Minibinder design against a SET domain-containing protein from unclassified Mesorhizobium

Target sequence: MNGAVGDRRNPVYVRNVSQKGRGVFANIPFKVGDLIERDPTWGFTSHDEQLLKRSGLFEYYFVRPTHESIENQHSGYVVFGLISMINHSQNPNSKIVWLDEDTGVWASIVALREIQVDEEITHRYANINDYPNTITFVE

Starting binder sequence: MTPFEASREALREMYARVESEDDKDLVLYAAIAVQRFFAGEPVRLSSKVRRMMRRVARAASPQYKEPYIEMLEALLAKAPDAPDPGQ

Structure prediction before any mutation:
Amino acid sequence: MNGAVGDRRNPVYVRNVSQKGRGVFANIPFKVGDLIERDPTWGFTSHDEQLLKRSGLFEYYFVRPTHESIENQHSGYVVFGLISMINHSQNPNSKIVWLDEDTGVWASIVALREIQVDEEITHRYANINDYPNTITFVE
Amino acid sequence: MTPFEASREALREMYARVESEDDKDLVLYAAIAVQRFFAGEPVRLSSKVRRMMRRVARAASPQYKEPYIEMLEALLAKAPDAPDPGQ
């Protein structure tokens, strides 16, 4: 490891991934079922979706599976925390689990398999609109 | 092994055992609840999650079973009900 870890007491850290932008990496080992991070969200409706899509800050919004939602009025969520920087993979090592709470909708990222220190944390988009080119990445 | 570690292991065993995506999700909800409980945070549990947590107690390997049950009894005594999705 080249010393990319900024705070070794945190469970995850952010690093540049060549020309792919930023990614989130394990700072400790995780096992299946471990909660990696839990972040608050802000839900937006279809009224706001076009504005968010034109913003560079909101290209990483998340779509929640409809069968998991108590309310249907939000077309997507902005996640306030490191989950928002987690990259997509076709074979992910983690999954976003959504929780409806008195304080709003929360996103949690949970390990699906063993994750070693310095391994990138990845998830899979849960909707049919997950196009690889909706987020600009360098391959 | 601490009660937290034993509880995580019991939940991991169940995750590997269940086959449906719904059951896998319930185990993940249970895992979040356990971690929040040990962090001293409020925990609300739906009926489905409560049932899965009791199923874990029945299926857990001997070395995890008693610490997990002790944790579960403490958690259930404090956790208010939450609605299941779609109720």
């Amino acid at each position: 490891m080249n010393g990319a870890v900024g705070d070794r007491r945190n469970p995850v850290y952010v690093r540049n991934v060549s020309q792919k932008g930023r990614g989130v990496f394990a700072n400790i080992p995780f096992k299946v079922g471990d909660l990696i991070e839990r972040d608050p969200t802000w839900g937006f409706t279809s009224h706001d979706e076009q504005l968010l899509k034109r913003s560079g800050l909101f290209e990483y919004y998340f779509v929640r599976p409809t069968h998991e939602s108590i309310e249907n009025q939000h077309s997507g969520y902005v996640v306030f925390g490191l989950i928002s920087m987690i990259n997509h993979s076709q074979n992910p090592n983690s999954k976003i689990v959504w929780l409806d709470e008195d304080t709003g909708v929360w996103a949690s990222i949970v390990a699906l398999r063993e994750i070693q220190v310095d391994e990138e944390i990845t998830h899979r988009y849960a909707n049919i609109n997950d196009y690889p080119n909706t987020i600009t990445f360098v391959e | 092994m601490t009660p937290f570690e034993a509880s995580r292991e019991a939940l991991r065993e169940m995750y590997a055992r269940v086959e449906s995506e719904d059951d896998k999700d319930l185990v993940l909800y249970a895992a979040i609840a356990v971690q929040r409980f040990f962090a001293g945070e409020p925990v609300r549990l739906s009926s489905k999650v409560r049932r899965m947590m009791r199923r874990v107690a029945r299926a857990a390997s001997p070395q995890y079973k008693e610490p997990y049950i002790e944790m579960l009894e403490a958690l259930l005594a404090k956790a208010p009900d939450a609605p299941d999705p779609g109720q």

All structures and binding effects described here are computed estimates, and they would have to be confirmed by experiment.

1. With Y29R in place, predicted binding falls. Y29 sits in helix 2 of the binder, where its ring lies against V97 and L99 on a target strand and it hydrogen bonds to the backbone of the target's W98. With arginine there, the model finds no reliable placement for the binder. Arginine can also donate hydrogen bonds, but a flexible, charged side chain is probably a poor substitute for a flat ring over nonpolar residues. The starting design remains the parent sequence.

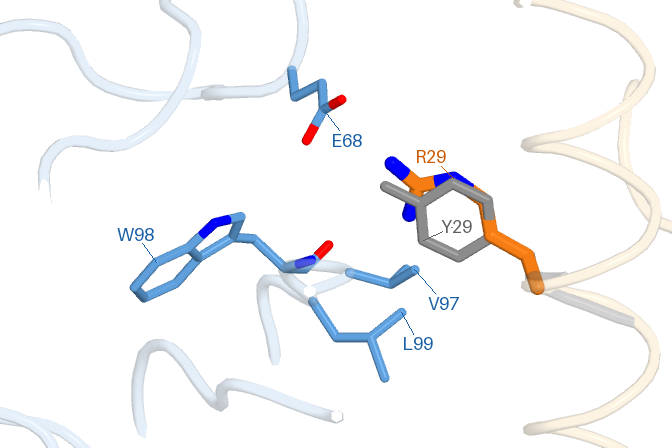
Y29R overlaid on the parent's pose near target residues V97, W98 and L99, with the old side chain in gray, the new one in orange and the target's residues in blue. Dashes in these pictures mark polar contacts in a single prediction; the text goes by what most predictions agree on, which may be fewer bonds.

2. E21V binding outlook: likely negative. E21, in helix 2 of the binder, has no lasting contact with the target, yet the valine variant cannot be docked with confidence. The contacts do not explain this. Valine removes a negative charge and suits a helix less well than glutamate, so an indirect effect is possible. The mutation is dropped.

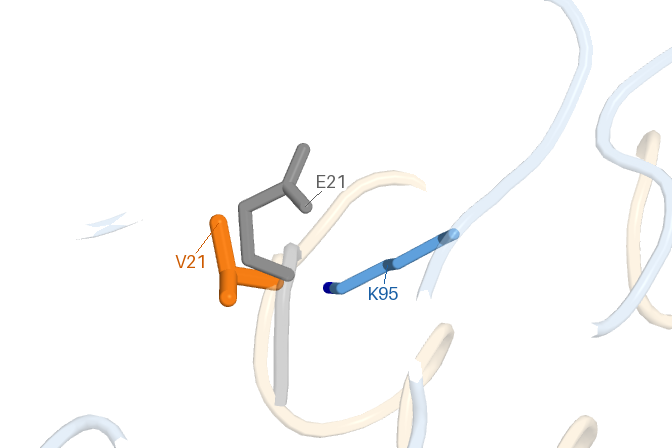
E21V overlaid on the parent's pose, with target residue K95.

3. Note on P3R: predicted binding goes up. Position 3 lies at the beginning of the binder's helix 1, and neither proline nor arginine engages the target consistently from there. The gain therefore has no direct explanation at the interface, though it might reflect the added positive charge or a change in how the helix begins. P3R becomes part of the parent sequence.

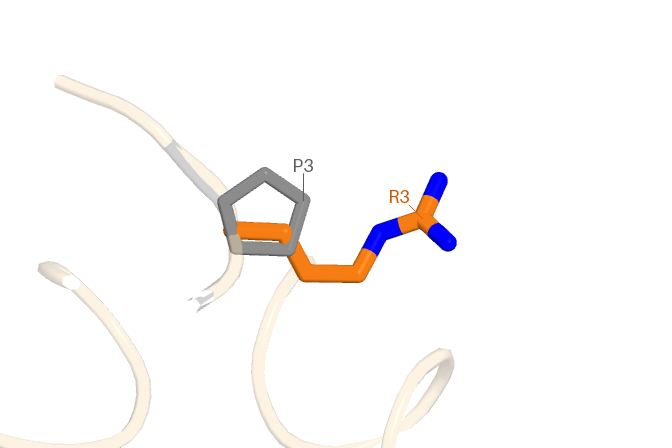
P3R on the binder, with no target residue near enough to be drawn.

4. The predicted affinity of the R8M variant, set against the parent sequence, comes out far ahead. R8, in helix 1 of the binder, forms a salt bridge with D34 in a target loop. Methionine gives up that bridge and only grazes the target's G33 and D34. Relative to the parent sequence, helix 2 also gains contacts: binder L28 rests against target V110, and binder Q35 against target D34. The binder's R12 also pairs with D34, so the arginine at position 8 may be redundant, and a neutral side chain may let both helices settle more comfortably around the loop. R8M is carried forward, and the parent sequence is now P3R+R8M.

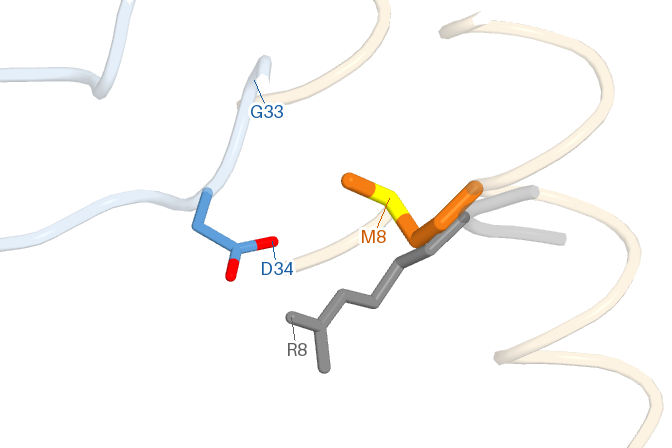
R8M beside target residues G33 and D34.

5. From what the model says, Y29R on the updated parent sequence likely diminishes binding by a large margin. The mutation again removes the ring that covers the target's V97 and L99, along with the tyrosine's hydrogen bond to the W98 backbone, and again no dependable complex emerges. The improvements in helix 1 evidently do not compensate for this change in helix 2. The binder keeps Y29.

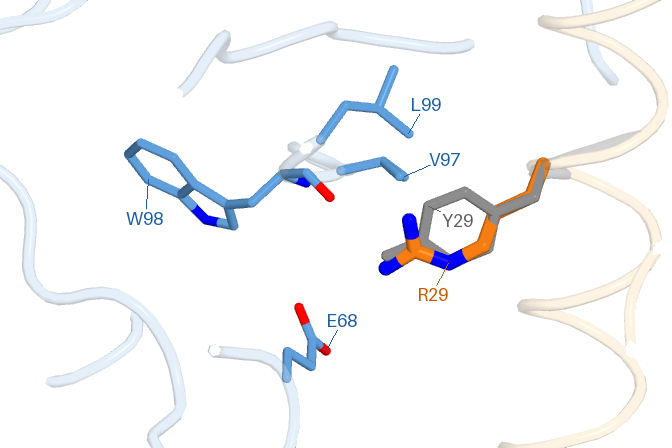
Y29R overlaid on the updated parent's pose, near target residues V97, W98 and L99.

6. Predicted affinity class for M14E: essentially unaltered. Position 14 is in the binder's helix 1 and has no regular partner on the target, either as methionine or as glutamate. Exchanging a nonpolar side chain for an acid is a substantial chemical change, but both residues are comfortable in helices and the interface seems to depend on neither. The parent sequence stays as it is.

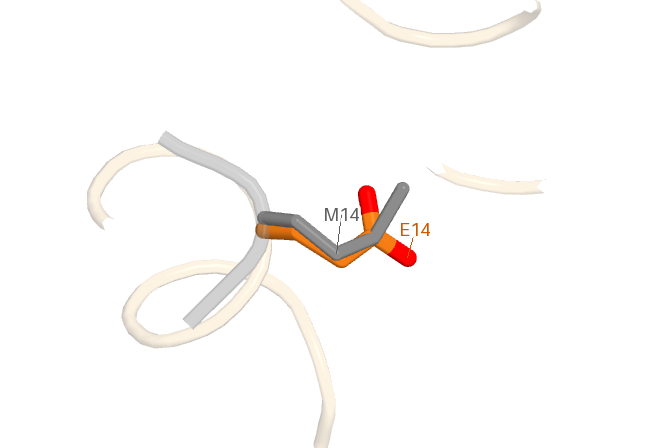
M14E on the binder, with no target residue within drawing range.

7. With R44K in place, predicted binding stays about level. R44, in a binder loop after helix 2, forms a salt bridge with D102 in a target loop. Lysine keeps the positive charge and makes the same bridge, so this pairing does not appear to need the particular shape of arginine's guanidinium group. With no clear gain, the mutation is not adopted.

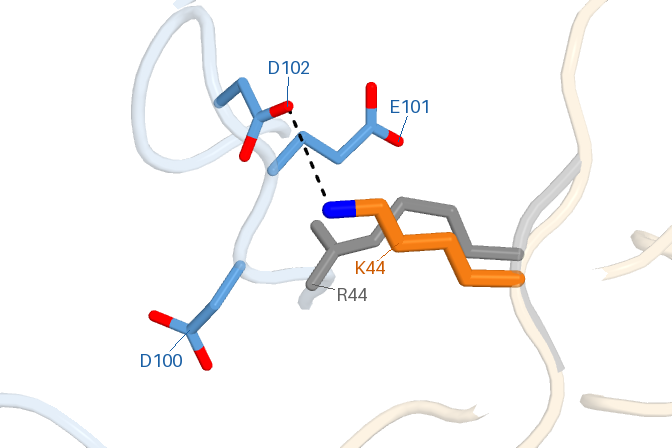
R44K beside target residues D100, E101 and D102.

8. A31S binding outlook: likely neutral. The binder's A31, in helix 2, sits against the target's G33. Serine is small enough to keep that contact, and its hydroxyl adds a hydrogen bond to the G33 backbone. Elsewhere, the salt bridge between binder R44 and target D102 disappears. The two changes may offset each other, or both may be worth little, since a new hydrogen bond partly just replaces one to water. The parent sequence retains alanine.

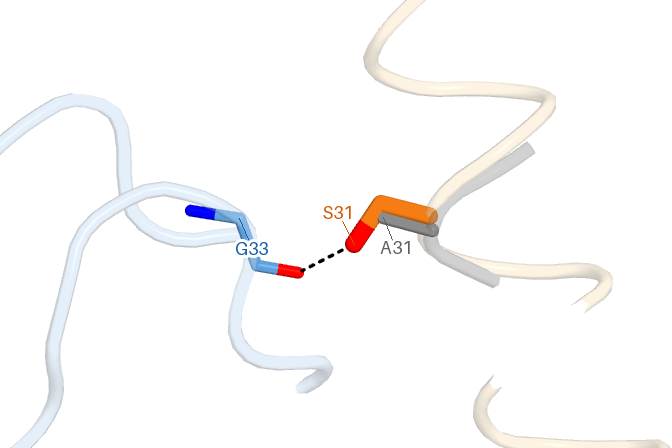
A31S beside target residue G33.

9. Note on R17S: predicted binding more or less stays put. Neither the arginine nor the serine at this position in the binder's helix 1 keeps in touch with the target. Losing a long, positive side chain here appears harmless, which suggests that the earlier gain from P3R is not simply a preference for more positive charge anywhere on the binder. R17S is not carried forward.

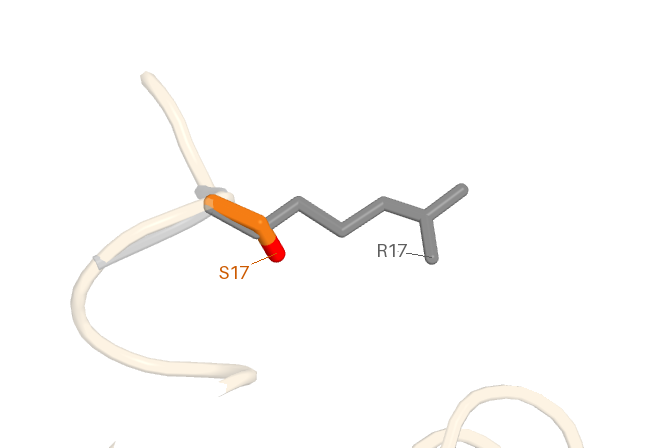
R17S on the binder, with no target residue close enough to show.

10. The modelled affinity of the I32V variant, set against the parent sequence, comes out roughly even. The binder's I32, in helix 2, nestles against V97, L99 and V110, a nonpolar patch on the target's strands. Valine is one carbon shorter and only brushes L99 and V110. It is still branched and hydrophobic, which apparently suffices despite the looser fit. Isoleucine stays in the parent sequence.

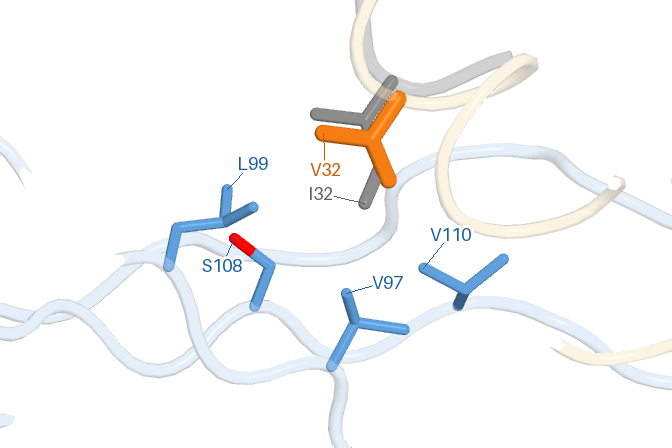
I32V facing target residues V97, L99, S108 and V110.

11. From what the model says, Y15V likely diminishes binding severely. Y15, in helix 1 of the binder, leans on V32 in a target loop. With valine in its place, the binder has no trustworthy position on the target. Valine is nonpolar but much shorter, and it lacks both the ring and the hydroxyl, so this variant alone cannot say which feature of tyrosine matters. The mutation is dropped.

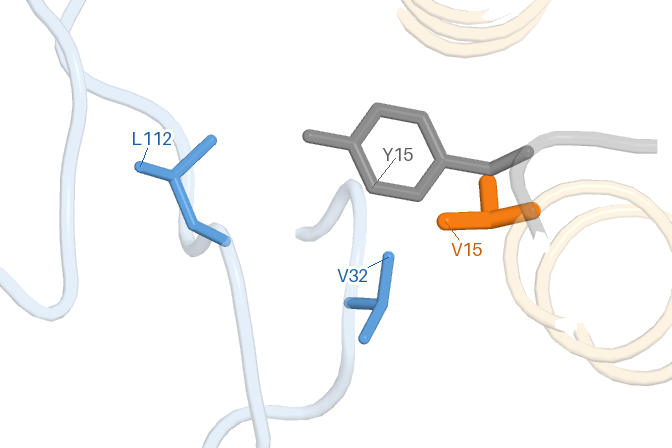
Y15V overlaid on the parent's pose, near target residues V32 and L112.

12. Predicted affinity class for Y15F: heavily compromised. Phenylalanine keeps the ring that meets the target's V32 and removes only the hydroxyl, yet the model again fails to settle on a complex. Together with Y15V, this suggests that a nonpolar side chain, even an aromatic one, is not enough at binder position 15. The hydroxyl seems to matter, but no hydrogen bond from it to the target is seen, so the contacts leave its role unexplained. Y15 is retained.

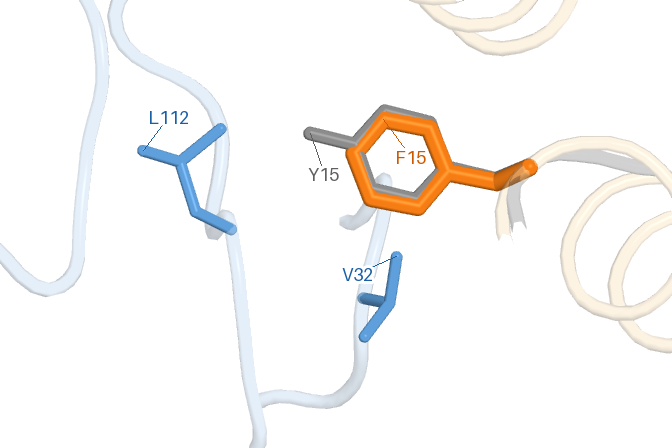
Y15F overlaid on the parent's pose, near target residues V32 and L112.

13. With R12A in place, predicted binding falls sharply. R12, in helix 1 of the binder, lies along the target's K31 and V32, hydrogen bonds to the V32 backbone and forms a salt bridge with D34. These interactions seem to outweigh its closeness to the like charge of K31. Alanine is too short to supply them, and the variant's binding mode becomes uncertain. Since R8 is already gone, the mutation also leaves D34 without either of its original arginine partners. R12 probably anchors helix 1 to this loop, and it stays.

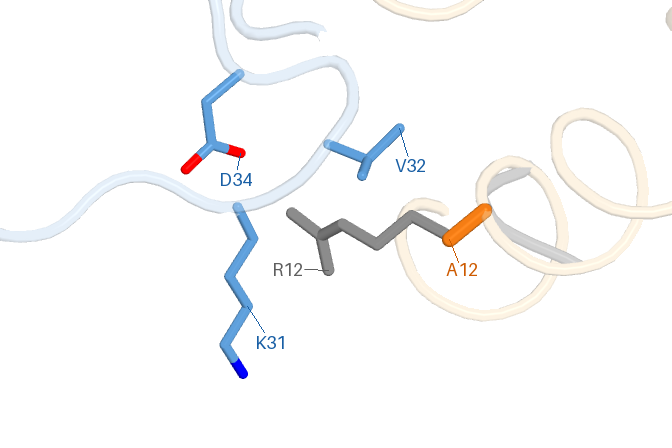
R12A overlaid on the parent's pose, beside target residues K31, V32 and D34.

14. R44N binding outlook: likely neutral. Asparagine is shorter than arginine and uncharged, so this binder loop position loses its salt bridge to the target's D102 and finds no other stable partner. The bridge is present with R44K and absent with both A31S and R44N, and all three variants fare about the same. It probably contributes little, as is common for ion pairs exposed to water. The parent sequence is unchanged.

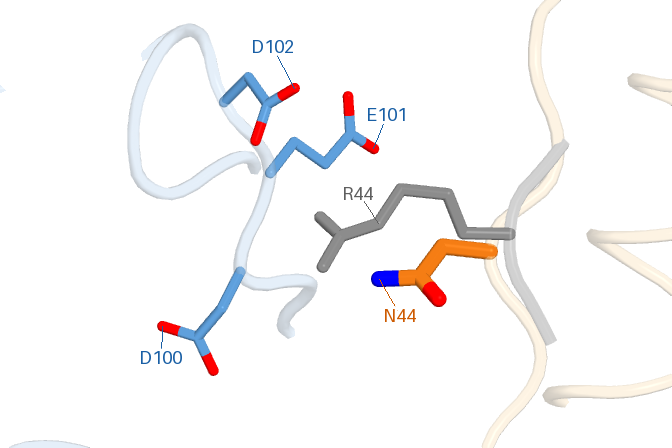
R44N near target residues D100, E101 and D102.

15. Note on G86N: predicted binding essentially stays put. G86 is in the binder's C-terminal tail and makes only glancing contact with the target's H67, E68 and S69. Asparagine does not hold on to these residues or to any others. The end of the tail is likely mobile, so the lost contact may have had little value. The mutation is not kept.

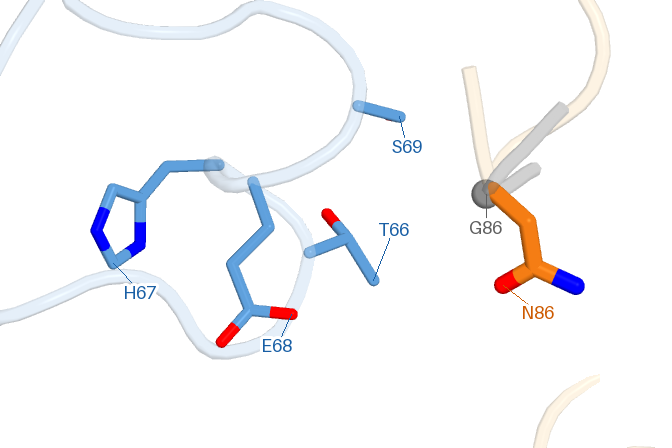
G86N near target residues T66, H67, E68 and S69.

16. The computed affinity of the L28I variant, set against the parent sequence, comes out about even. L28, in helix 2 of the binder, rests on the target's V110. Isoleucine has the same size with different branching and reaches V97 as well as V110, but the binder's I32, one turn along the helix, loses its own contact with V97. Coverage of the nonpolar patch appears to be redistributed rather than increased. Leucine remains in the parent sequence.

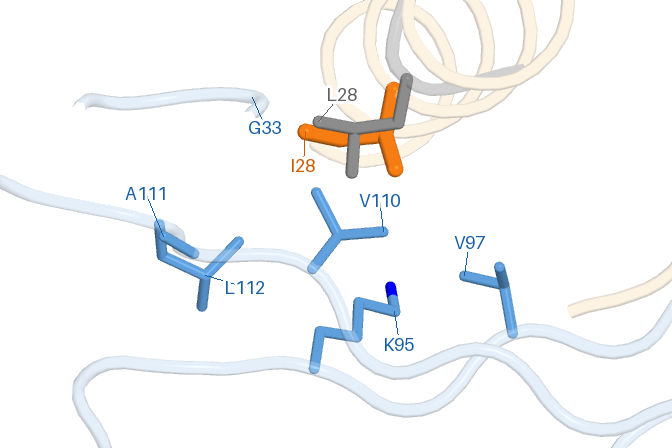
L28I with target residues including K95, V97, V110 and L112.

17. From what the model says, I32K likely diminishes binding greatly. The mutation replaces the binder's isoleucine with a charged side chain directly over the target's V97, L99 and V110, and no convincing docked arrangement results. Because valine is tolerated here, the loss of isoleucine's exact shape is an unlikely cause. More plausibly, lysine is too long for the site or its charge is too costly to bury against nonpolar residues. I32 stays.

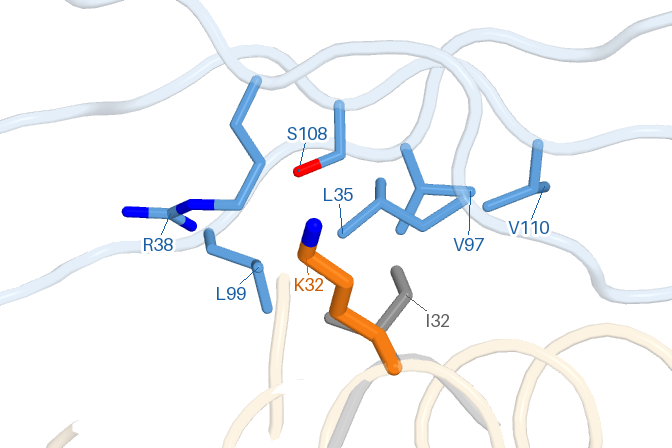
I32K overlaid on the parent's pose, facing target residues including V97, L99 and V110.

18. Predicted affinity class for R36G: compromised. R36, in helix 2 of the binder, forms a salt bridge with the target's E101 and lies against the target's R38 despite their like charges. Glycine has no side chain and loses these contacts, although the binder can still be placed on the target. Glycine also tends to destabilize helices, so the decline could come from the missing interactions, a looser helix or both. The mutation is dropped.

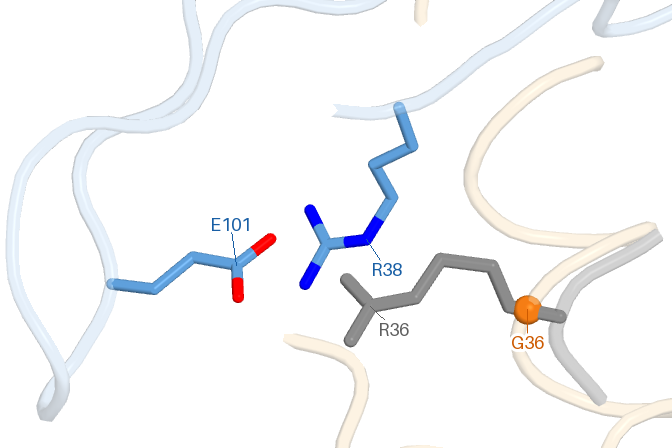
R36G beside target residues R38 and E101.

The best design overall is P3R+R8M. It is predicted to bind far better than the starting design, and its interface is modelled with confidence.

Final binder sequence: MTRFEASMEALREMYARVESEDDKDLVLYAAIAVQRFFAGEPVRLSSKVRRMMRRVARAASPQYKEPYIEMLEALLAKAPDAPDPGQ

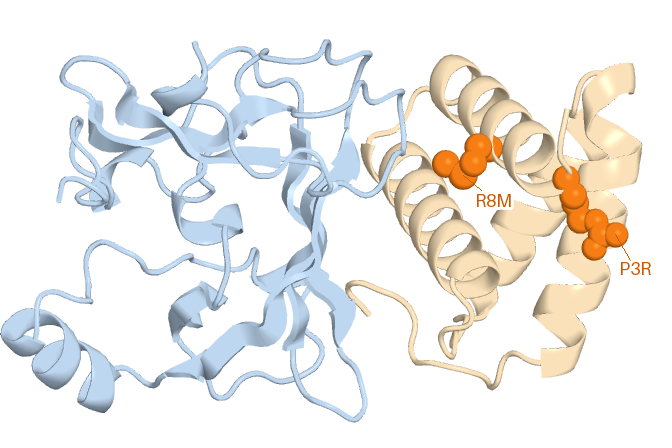
The final complex, with the target in pale blue, the binder in pale orange and the side chains that differ from the start as orange spheres.

The predictions favor a binder that holds two parts of this target. The first is the target loop from K31 to L35, where binder helix 1 does best with arginine at position 12, reaching the V32 backbone and D34, and tyrosine at position 15, against V32. At binder position 8, neutral methionine is strongly preferred to another arginine directed at D34. Binder position 31 accepts a small residue, alanine or serine, against the loop's G33.

The second is the nonpolar patch formed by the target's V97, L99 and V110. Here the predictions favor tyrosine at binder position 29, which also bonds to the target's W98 backbone, and branched hydrophobic residues beside it: leucine or isoleucine at 28 and isoleucine or valine at 32. Nearby, arginine at binder position 36, paired with target E101, is preferred to glycine. The final model also has binder E9 paired with target K31, binder D25 with target K95, binder Q35 bonded to the backbone of target G33 and L35, and binder P83 against target I70, but no variant tests their importance.

Binder positions 14, 17, 44 and 86 tolerate the substitutions tried, while arginine at 3 and glutamate at 21 are favored for reasons the contacts do not reveal. The predictions argue most strongly against placing a positive charge at binder position 29 or 32, cutting R12 back to alanine, or replacing Y15, even with phenylalanine.